Substitutions in a nanobody designed against UPF0102 protein PTH_1707

The target is UPF0102 protein PTH_1707 from Pelotomaculum thermopropionicum.

Target sequence: MADARKLLGRMGEEAAARYLEKKGCRILSRNHCCRLGELDLVVSDGDVLVFVEVRARTGEEYGLAQESITGRKKSRLRLLAWQYLKEKGKTGSMCRFDVIAVLFDREGRVKRLEHFENAF

Starting nanobody, numbered sequentially rather than by an antibody scheme: EVQLVESGGGVVQPGGSLRLSCAASGFTIKRYDMYWYRQAAGIERELIASISTDGSKYYVDSVKGRFTISRDNSENTMYLQMNSLRAEDTGLYYCATLLLEGRRLIDVWGQGTLVTVSS

The predicted pose of the binder on its target:
Amino acid sequence: MADARKLLGRMGEEAAARYLEKKGCRILSRNHCCRLGELDLVVSDGDVLVFVEVRARTGEEYGLAQESITGRKKSRLRLLAWQYLKEKGKTGSMCRFDVIAVLFDREGRVKRLEHFENAF
Amino acid sequence: EVQLVESGGGVVQPGGSLRLSCAASGFTIKRYDMYWYRQAAGIERELIASISTDGSKYYVDSVKGRFTISRDNSENTMYLQMNSLRAEDTGLYYCATLLLEGRRLIDVWGQGTLVTVSS
């Protein structure tokens, strides 16, 4: 159970990373962790630092494009992004927050991927 | 000029209560997530509570059930109601926010207000 859930998360992050690379983004960090939590992906899109939350699911998941992140989670992600900027000496950089939702079939293939730019 | 000013700190006995205020000027708190941090002597500041723009609240386990964050958008002021205070709650309490100006994050901090819990 726990292994399957972690595998799904890893598959989602890999799918999102490949998608972003195909769009010309450079992956700067995966699963950046600190005391406050974890940033799934940090990428550069030109001069803009993009903090990407990845959401992975299986099956016929209703509302993939409609699902929202709670205000508490958004607040936490903004704090994590700020910490990342300080640690990397990049305070003052332009940034945005994106969501990528990935739906997998039973065989682990990407069935649908939606990218929400400036999600919050 | 963007500013946060805390007030309401003081000395209180264990089990007592205090209400902290964080008055904001130069921006509208309605539009931003707001945070309370605490700093005990010799320790880094720690996030203890937050309230997001949609009203969602977060508390660390050590204060959950005892502290209540709130805000009054008409007064442009955030509050922290602290009940059942303990000696380990002693510290300097800061309010803070992250502003987004020109797609850049900028942190804003108050000066801090001291809370001392002692017999």

All structures and effects described here are computational predictions, and none has been measured.

The first mutant carries p.Asp54His and p.Tyr58Gln, both in CDR2 of the nanobody, and comes out far behind the starting design in the prediction. Originally, Asp54 forms a hydrogen bond with the backbone of target Gly71, and Tyr58 lies against target Arg76. The mutant has no reliably modelled binding mode. Loss of the hydrogen bond, of the aromatic surface beside the arginine, or of both could be responsible. The starting design remains the parent sequence, meaning the best design so far, from which each mutant is made.

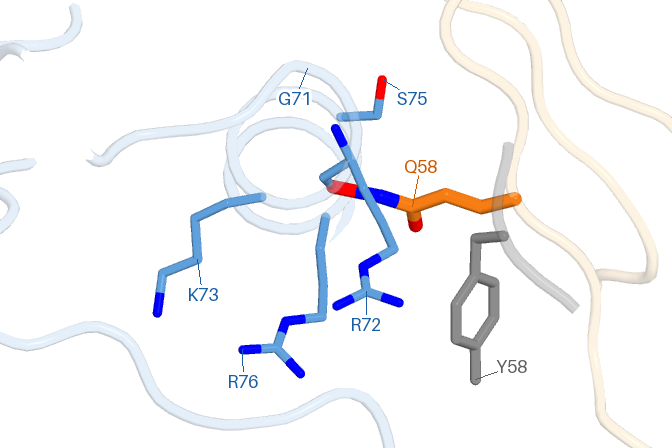
Close-up of p.Tyr58Gln near target Arg72, Ser75 and Arg76, with the old side chain in gray, the new one in orange and target residues in blue. In every panel, a dashed line is a polar contact in that particular model; the text counts only contacts that most of the models share.

Combining p.Asp33Gly in CDR1 with p.Tyr58Asn in CDR2 is predicted to be strongly deleterious. In the parent sequence, Asp33 touches target Ser75 and forms a salt bridge with target Arg78, both in a helix. Glycine has no side chain for either interaction, and asparagine offers target Arg76 less surface than tyrosine does. Both losses may matter, but the mutant cannot be placed on the target with confidence.

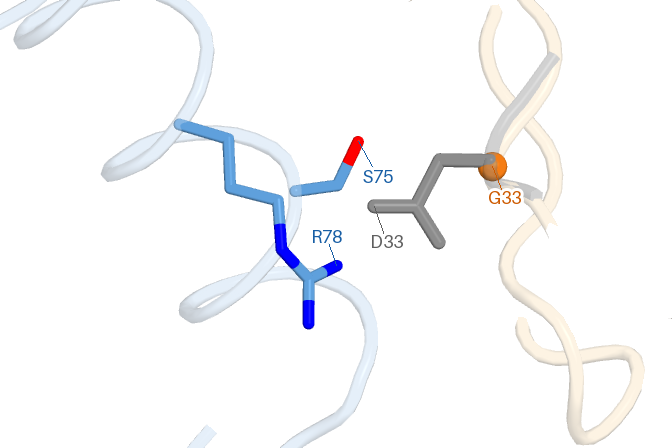
The p.Asp33Gly substitution beside target Ser75 and Arg78, with the mutant superposed on the parent pose.

The CDR2 pair p.Ser52Thr and p.Ser56Leu is computed to be unfavorable. Thr52 still contacts target Gly71, and Leu56 still contacts target Arg72, but the neighboring binder residue Asp54 loses its hydrogen bond to the Gly71 backbone. The added bulk may shift the loop, although the effects of the two substitutions cannot be separated.

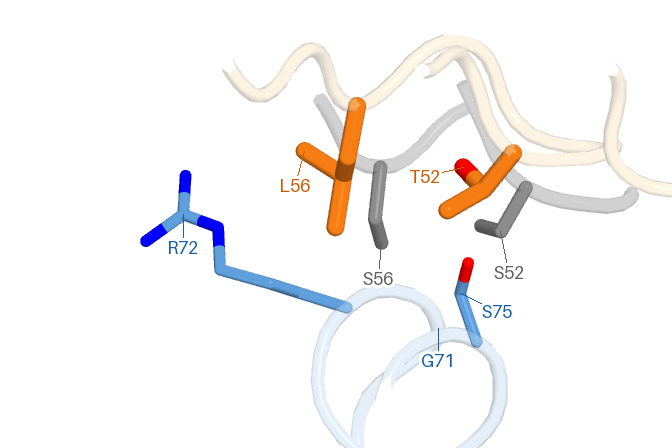
The p.Ser52Thr and p.Ser56Leu substitutions with target Gly71, Arg72 and Ser75.

Together, p.Lys57Tyr in CDR2 and p.Arg103Thr in CDR3 are predicted to impair binding. Lys57 only grazes target Arg72, whereas Arg103 rests on target Met94 and forms a main-chain hydrogen bond with the backbone of target Cys95, in a strand. Threonine could in principle keep that bond, but its branched side chain may fit less well beside Met94. The mutant's placement is too uncertain to confirm this or to exclude an effect of Tyr57.

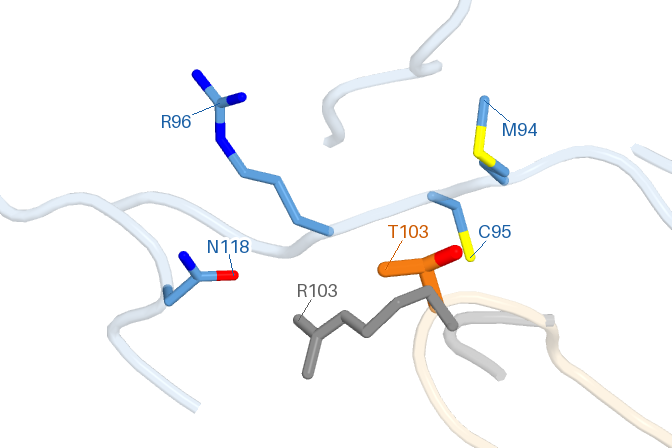
The p.Arg103Thr substitution with target Met94, Cys95, Arg96 and Asn118.

On its own, p.Ser56Lys in CDR2 is expected to hurt substantially. The small, neutral Ser56 sits against target Arg72, and with lysine in its place no dependable complex emerges. A long, positively charged side chain probably suits this spot poorly, through crowding or through repulsion from a target helix that presents Arg72, Arg76 and Arg78.

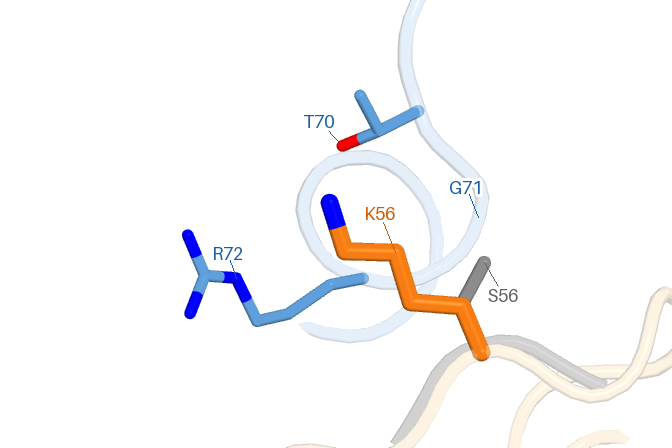
The p.Ser56Lys substitution near target Thr70, Gly71 and Arg72, overlaid on the parent pose.

A mutant with p.Ser52Gly in CDR2 and p.Leu98Val in CDR3 comes out behind in the prediction. Gly52 gives up the serine's contact with target Gly71. Leu98 spans target Arg78, Leu79 and Trp82, but the shorter valine reaches only Trp82. Binder Asp107 gains a hydrogen bond to that tryptophan, which apparently does not compensate for the thinner packing at the two sites.

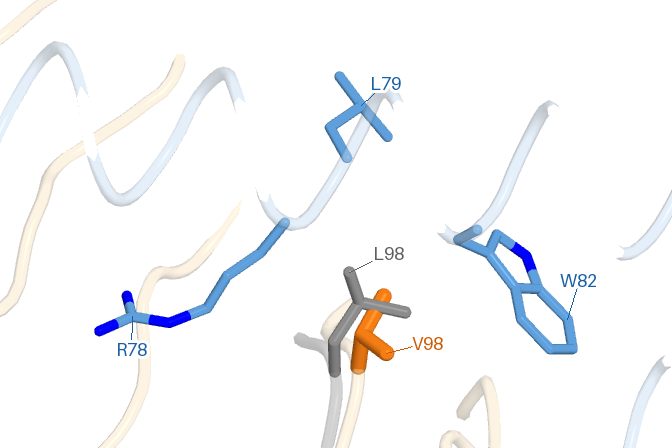
The p.Leu98Val substitution facing target Arg78, Leu79 and Trp82.

The combination of p.Asp33Glu in CDR1 and p.Arg103Trp in CDR3 is computed to be highly unfavorable. Glutamate retains the charge that pairs Asp33 with target Arg78 but carries it one methylene farther out. Tryptophan puts a rigid ring where the flexible Arg103 meets target Met94. Either could spoil the fit, and the modelled complex is too uncertain to show the new contacts.

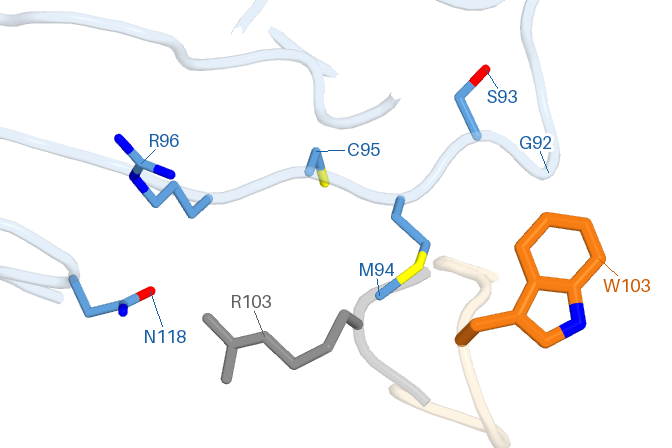
The p.Arg103Trp substitution near target Met94, Cys95 and Asn118, superposed on the parent pose.

Introducing p.Tyr35Phe in CDR1 with p.Ser56Gln in CDR2 is predicted to impair binding severely. Tyr35 hydrogen-bonds to target Ser75 and leans on target Leu79. Phenylalanine keeps the ring but lacks the hydroxyl, while glutamine lengthens the side chain next to target Arg72. The mutant has no well-defined position on the target, so the missing hydroxyl is only one possible cause.

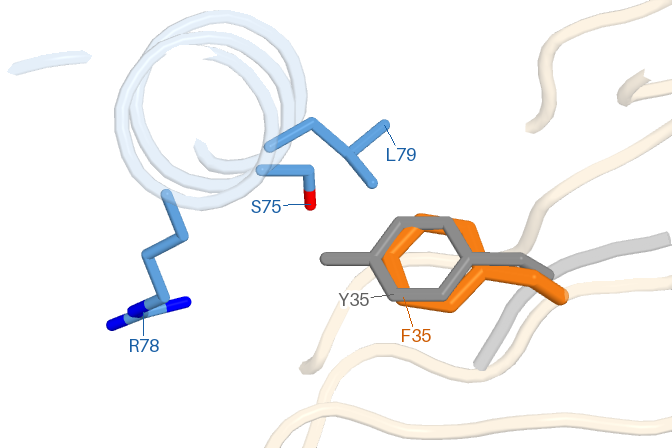
The p.Tyr35Phe substitution with target Ser75, Arg78 and Leu79.

The single CDR3 substitution p.Arg104Ser is predicted to be deleterious. Arg104 donates a hydrogen bond to the backbone of target Gly92 and lies across both that residue and target Met94. Contacts for Ser104 cannot be assigned reliably, but serine is probably too small to cover this stretch of strand.

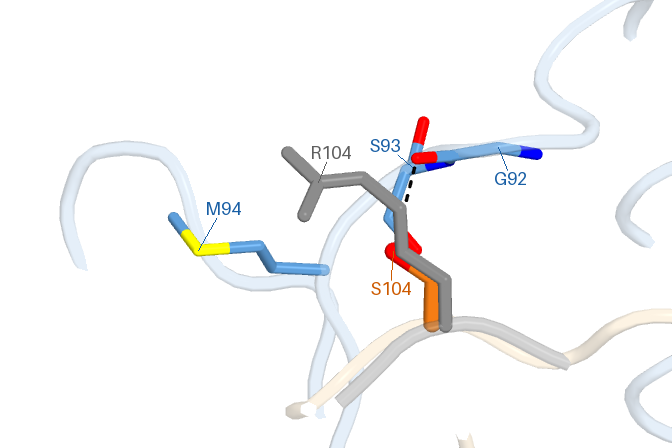
The p.Arg104Ser substitution beside target Gly92, Ser93 and Met94.

A CDR2 mutant combining p.Ser52His and p.Ser56Met is computed to be strongly unfavorable. The two serines sit against target Gly71 and Arg72, respectively, and their larger replacements yield no reliable complex, possibly through crowding. The result again suggests that this part of the target favors small side chains at these binder positions.

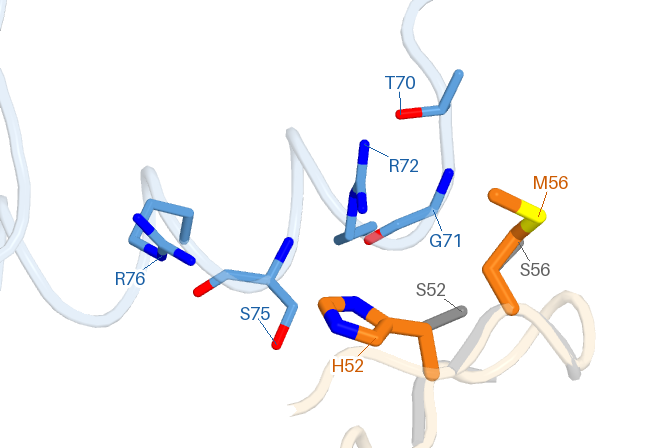
The p.Ser52His and p.Ser56Met substitutions near target Gly71, Arg72 and Ser75, overlaid on the parent pose.

Taken alone, p.Arg104Ile in CDR3 is predicted to improve binding. Ile104 keeps the packing against target Gly92 and Met94 while giving up the hydrogen bond to the Gly92 backbone. Together with the p.Arg104Ser result, this suggests that nonpolar coverage of the strand matters more than the arginine's charge or hydrogen bond, as would suit a surface of glycine and methionine. This mutant becomes the parent sequence.

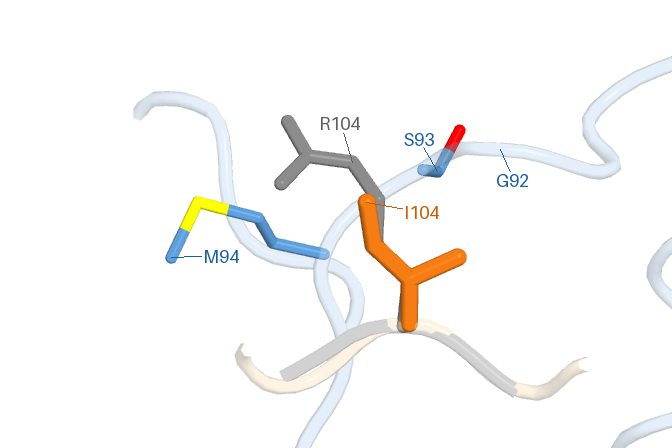
The p.Arg104Ile substitution beside target Gly92, Ser93 and Met94.

The CDR2 substitution p.Asp54Leu, paired with p.Leu98Trp in CDR3, comes out far behind the new parent sequence in the prediction. A leucine side chain cannot replace the hydrogen bond from Asp54 to target Gly71, and tryptophan may be too large for the space Leu98 occupies among target Arg78, Leu79 and Trp82. No trustworthy arrangement of the complex is available to distinguish these explanations.

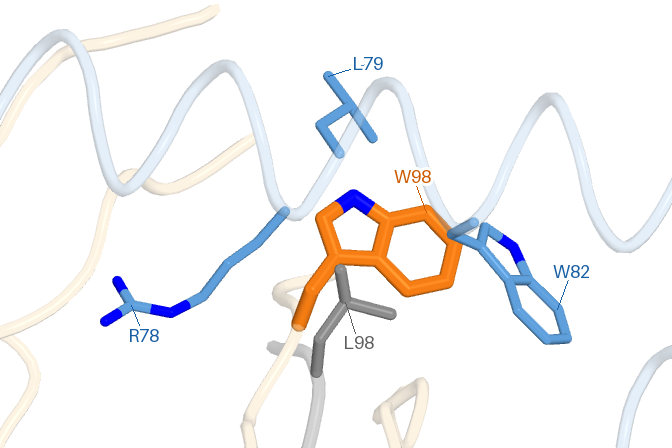
The p.Leu98Trp substitution facing target Arg78, Leu79 and Trp82.

In CDR3, p.Arg103Gly is expected to hurt. Gly103 preserves the main-chain hydrogen bond with target Cys95 but loses the contact with target Met94. Elsewhere in the binder, Asp33 and Asp107 gain hydrogen bonds to target Ser75 and Trp82, respectively, and Leu105 reaches target Ala81. These gains seem to be outweighed by the lost packing, or by the flexibility glycine adds to the loop.

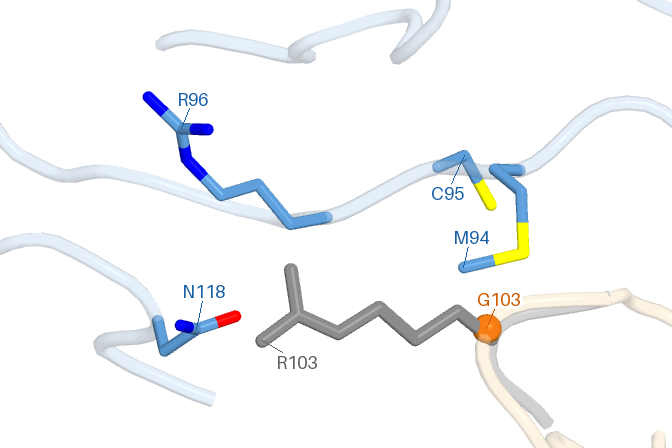
The p.Arg103Gly substitution with target Met94, Cys95, Arg96 and Asn118.

With p.Ser52Thr and p.Tyr58Glu in CDR2, the mutant comes out ahead in the prediction. Tyr58 simply rests against target Arg72 and Arg76, whereas Glu58 forms salt bridges with both and still touches Arg72. Thr52 maintains the contact with target Gly71, and binder Asp54 loses its hydrogen bond, as in the earlier Thr52 mutant. Charge complementarity is the likeliest explanation, consistent with the poor showing of the mutants bearing neutral Gln58 or Asn58, although Glu58 is not tested alone. Both substitutions enter the parent sequence.

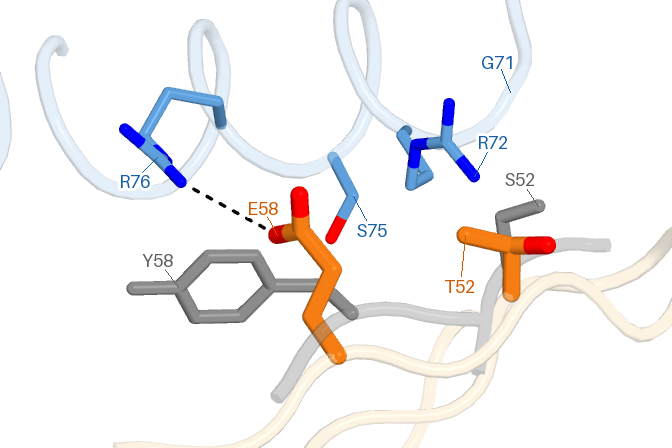
The p.Ser52Thr and p.Tyr58Glu substitutions with target Gly71, Arg72, Ser75 and Arg76.

Pairing p.Asp33Thr in CDR1 with p.Ile104Lys in CDR3 is computed to be unfavorable. Thr33 still touches target Ser75 but lacks the aspartate's hydrogen bond to it and the salt bridge to target Arg78. Lys104 contacts target Gly92 and Met94, as isoleucine does, and binder Leu105 gains a contact with target Ala81. The cost may lie in the lost polar interactions, the return of a positive charge at position 104, or both.

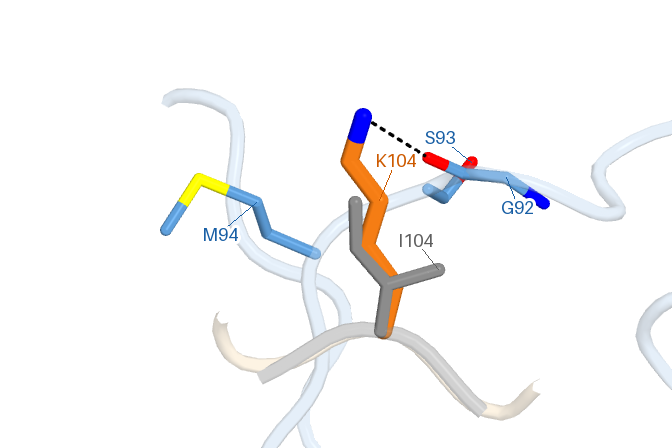
The p.Ile104Lys substitution beside target Gly92, Ser93 and Met94.

The CDR3 substitution p.Arg103Asn is predicted to be neutral. Asn103 retains both the packing against target Met94 and the main-chain bond with target Cys95, losing only a hydrogen bond that Arg103 makes to target Asn118 in this parent sequence. That bond and the positive charge therefore appear dispensable. The parent sequence keeps Arg103.

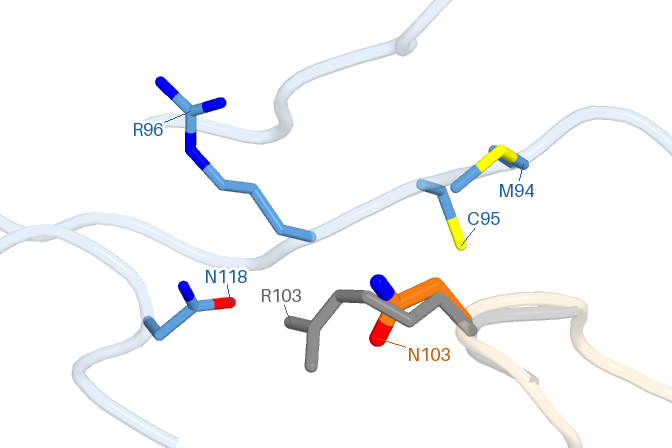
The p.Arg103Asn substitution with target Met94, Cys95, Arg96 and Asn118.

Two CDR3 substitutions, p.Leu99Phe and p.Asp107Met, are jointly predicted to be beneficial. Neither residue at position 99 makes a persistent target contact. Met107 lies against target Trp82, as the aspartate does, and binder Leu105 adds a contact with target Ala81. Meanwhile, the binder loses the salt bridge from Asp33 to target Arg78, the hydrogen bond from Tyr35 to target Ser75, and the contact of Thr52 with target Gly71. A nonpolar partner for the tryptophan ring may outweigh these losses, though Phe99 could also act indirectly on loop shape. Both substitutions are carried forward.

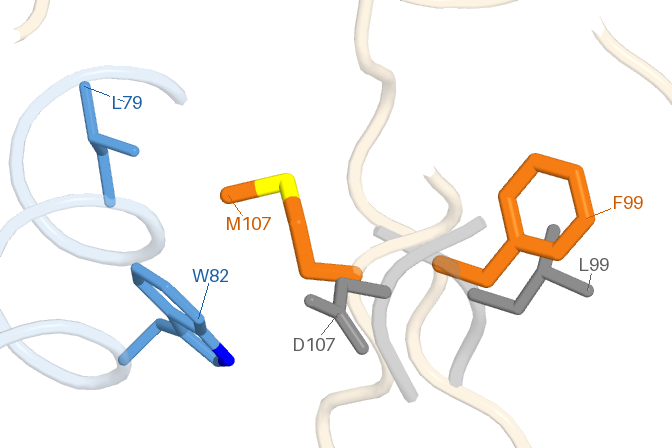
The p.Asp107Met and p.Leu99Phe substitutions with target Leu79 and Trp82.

A mutant bearing p.Gly102Pro and p.Ile104Arg in CDR3 comes out behind in the prediction. Gly102 brushes target Met94, while proline has no consistent contact. Ile104 now touches only target Gly92, whereas arginine also reaches Met94 and restores the hydrogen bond to the Gly92 backbone. Binder Ser56 and Leu105 gain contacts with target Arg72 and Phe97, respectively. These added contacts do not explain the outcome. Proline may strain the loop, and the earlier single substitution already favors isoleucine over arginine.

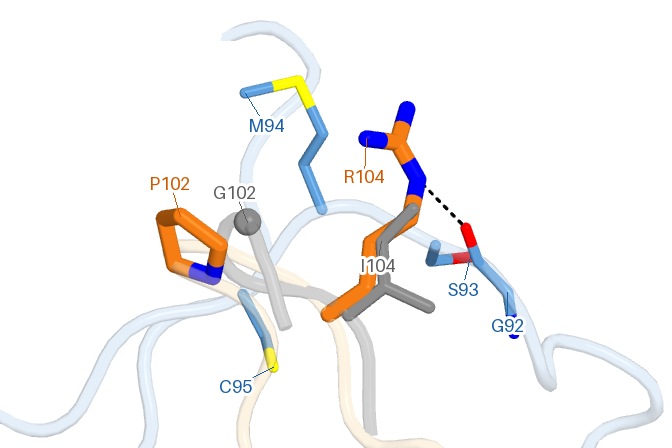
The p.Ile104Arg and p.Gly102Pro substitutions along target Gly92, Ser93, Met94 and Cys95.

The best design overall carries p.Ser52Thr, p.Tyr58Glu, p.Leu99Phe, p.Arg104Ile and p.Asp107Met. It comes out far ahead of the starting design in the prediction, and its interface is modelled with moderate confidence.

Final sequence: EVQLVESGGGVVQPGGSLRLSCAASGFTIKRYDMYWYRQAAGIERELIASITTDGSKEYVDSVKGRFTISRDNSENTMYLQMNSLRAEDTGLYYCATLFLEGRILIMVWGQGTLVTVSS

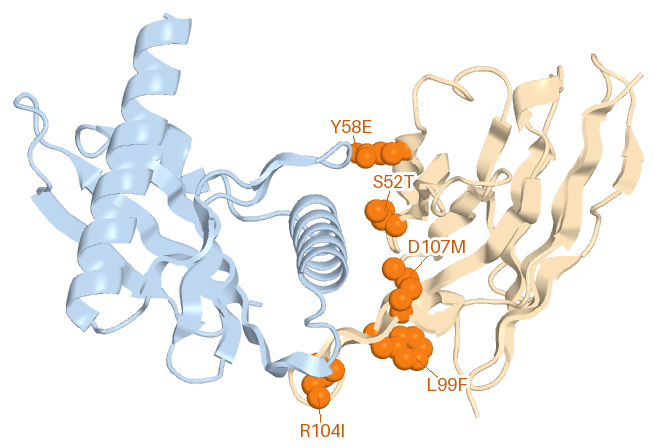
The whole final complex, with the target in pale blue, the binder in pale orange and side chains that differ from the start as orange spheres.

The predictions favor a binder whose CDR3 covers target Trp82 and the nearby strand with nonpolar side chains. Binder Leu98, Leu105, Met107 and framework Trp109 gather around Trp82, with Leu105 also reaching target Ala81, Leu85 and Cys95, and Ile104 covering target Gly92. Binder position 103 pairs its backbone with target Cys95 and appears to need a side chain that contacts Met94, for which arginine and asparagine both serve. Binder Tyr35 and framework Leu47 add packing against target Leu79 and Leu36, respectively, and Leu47 makes a backbone hydrogen bond to target Arg35. Along the arginine-rich part of the helix, acidic residues are favored, with Glu58 pairing with target Arg76 and Asp33 hydrogen-bonding to target Ser75.

In the binder, the predictions argue most directly against lysine at position 56, glycine at 103, and serine or arginine at 104. On the weaker evidence of paired substitutions, they also favor keeping position 56 small and avoiding replacement of Asp33, Tyr35, Asp54 or Leu98.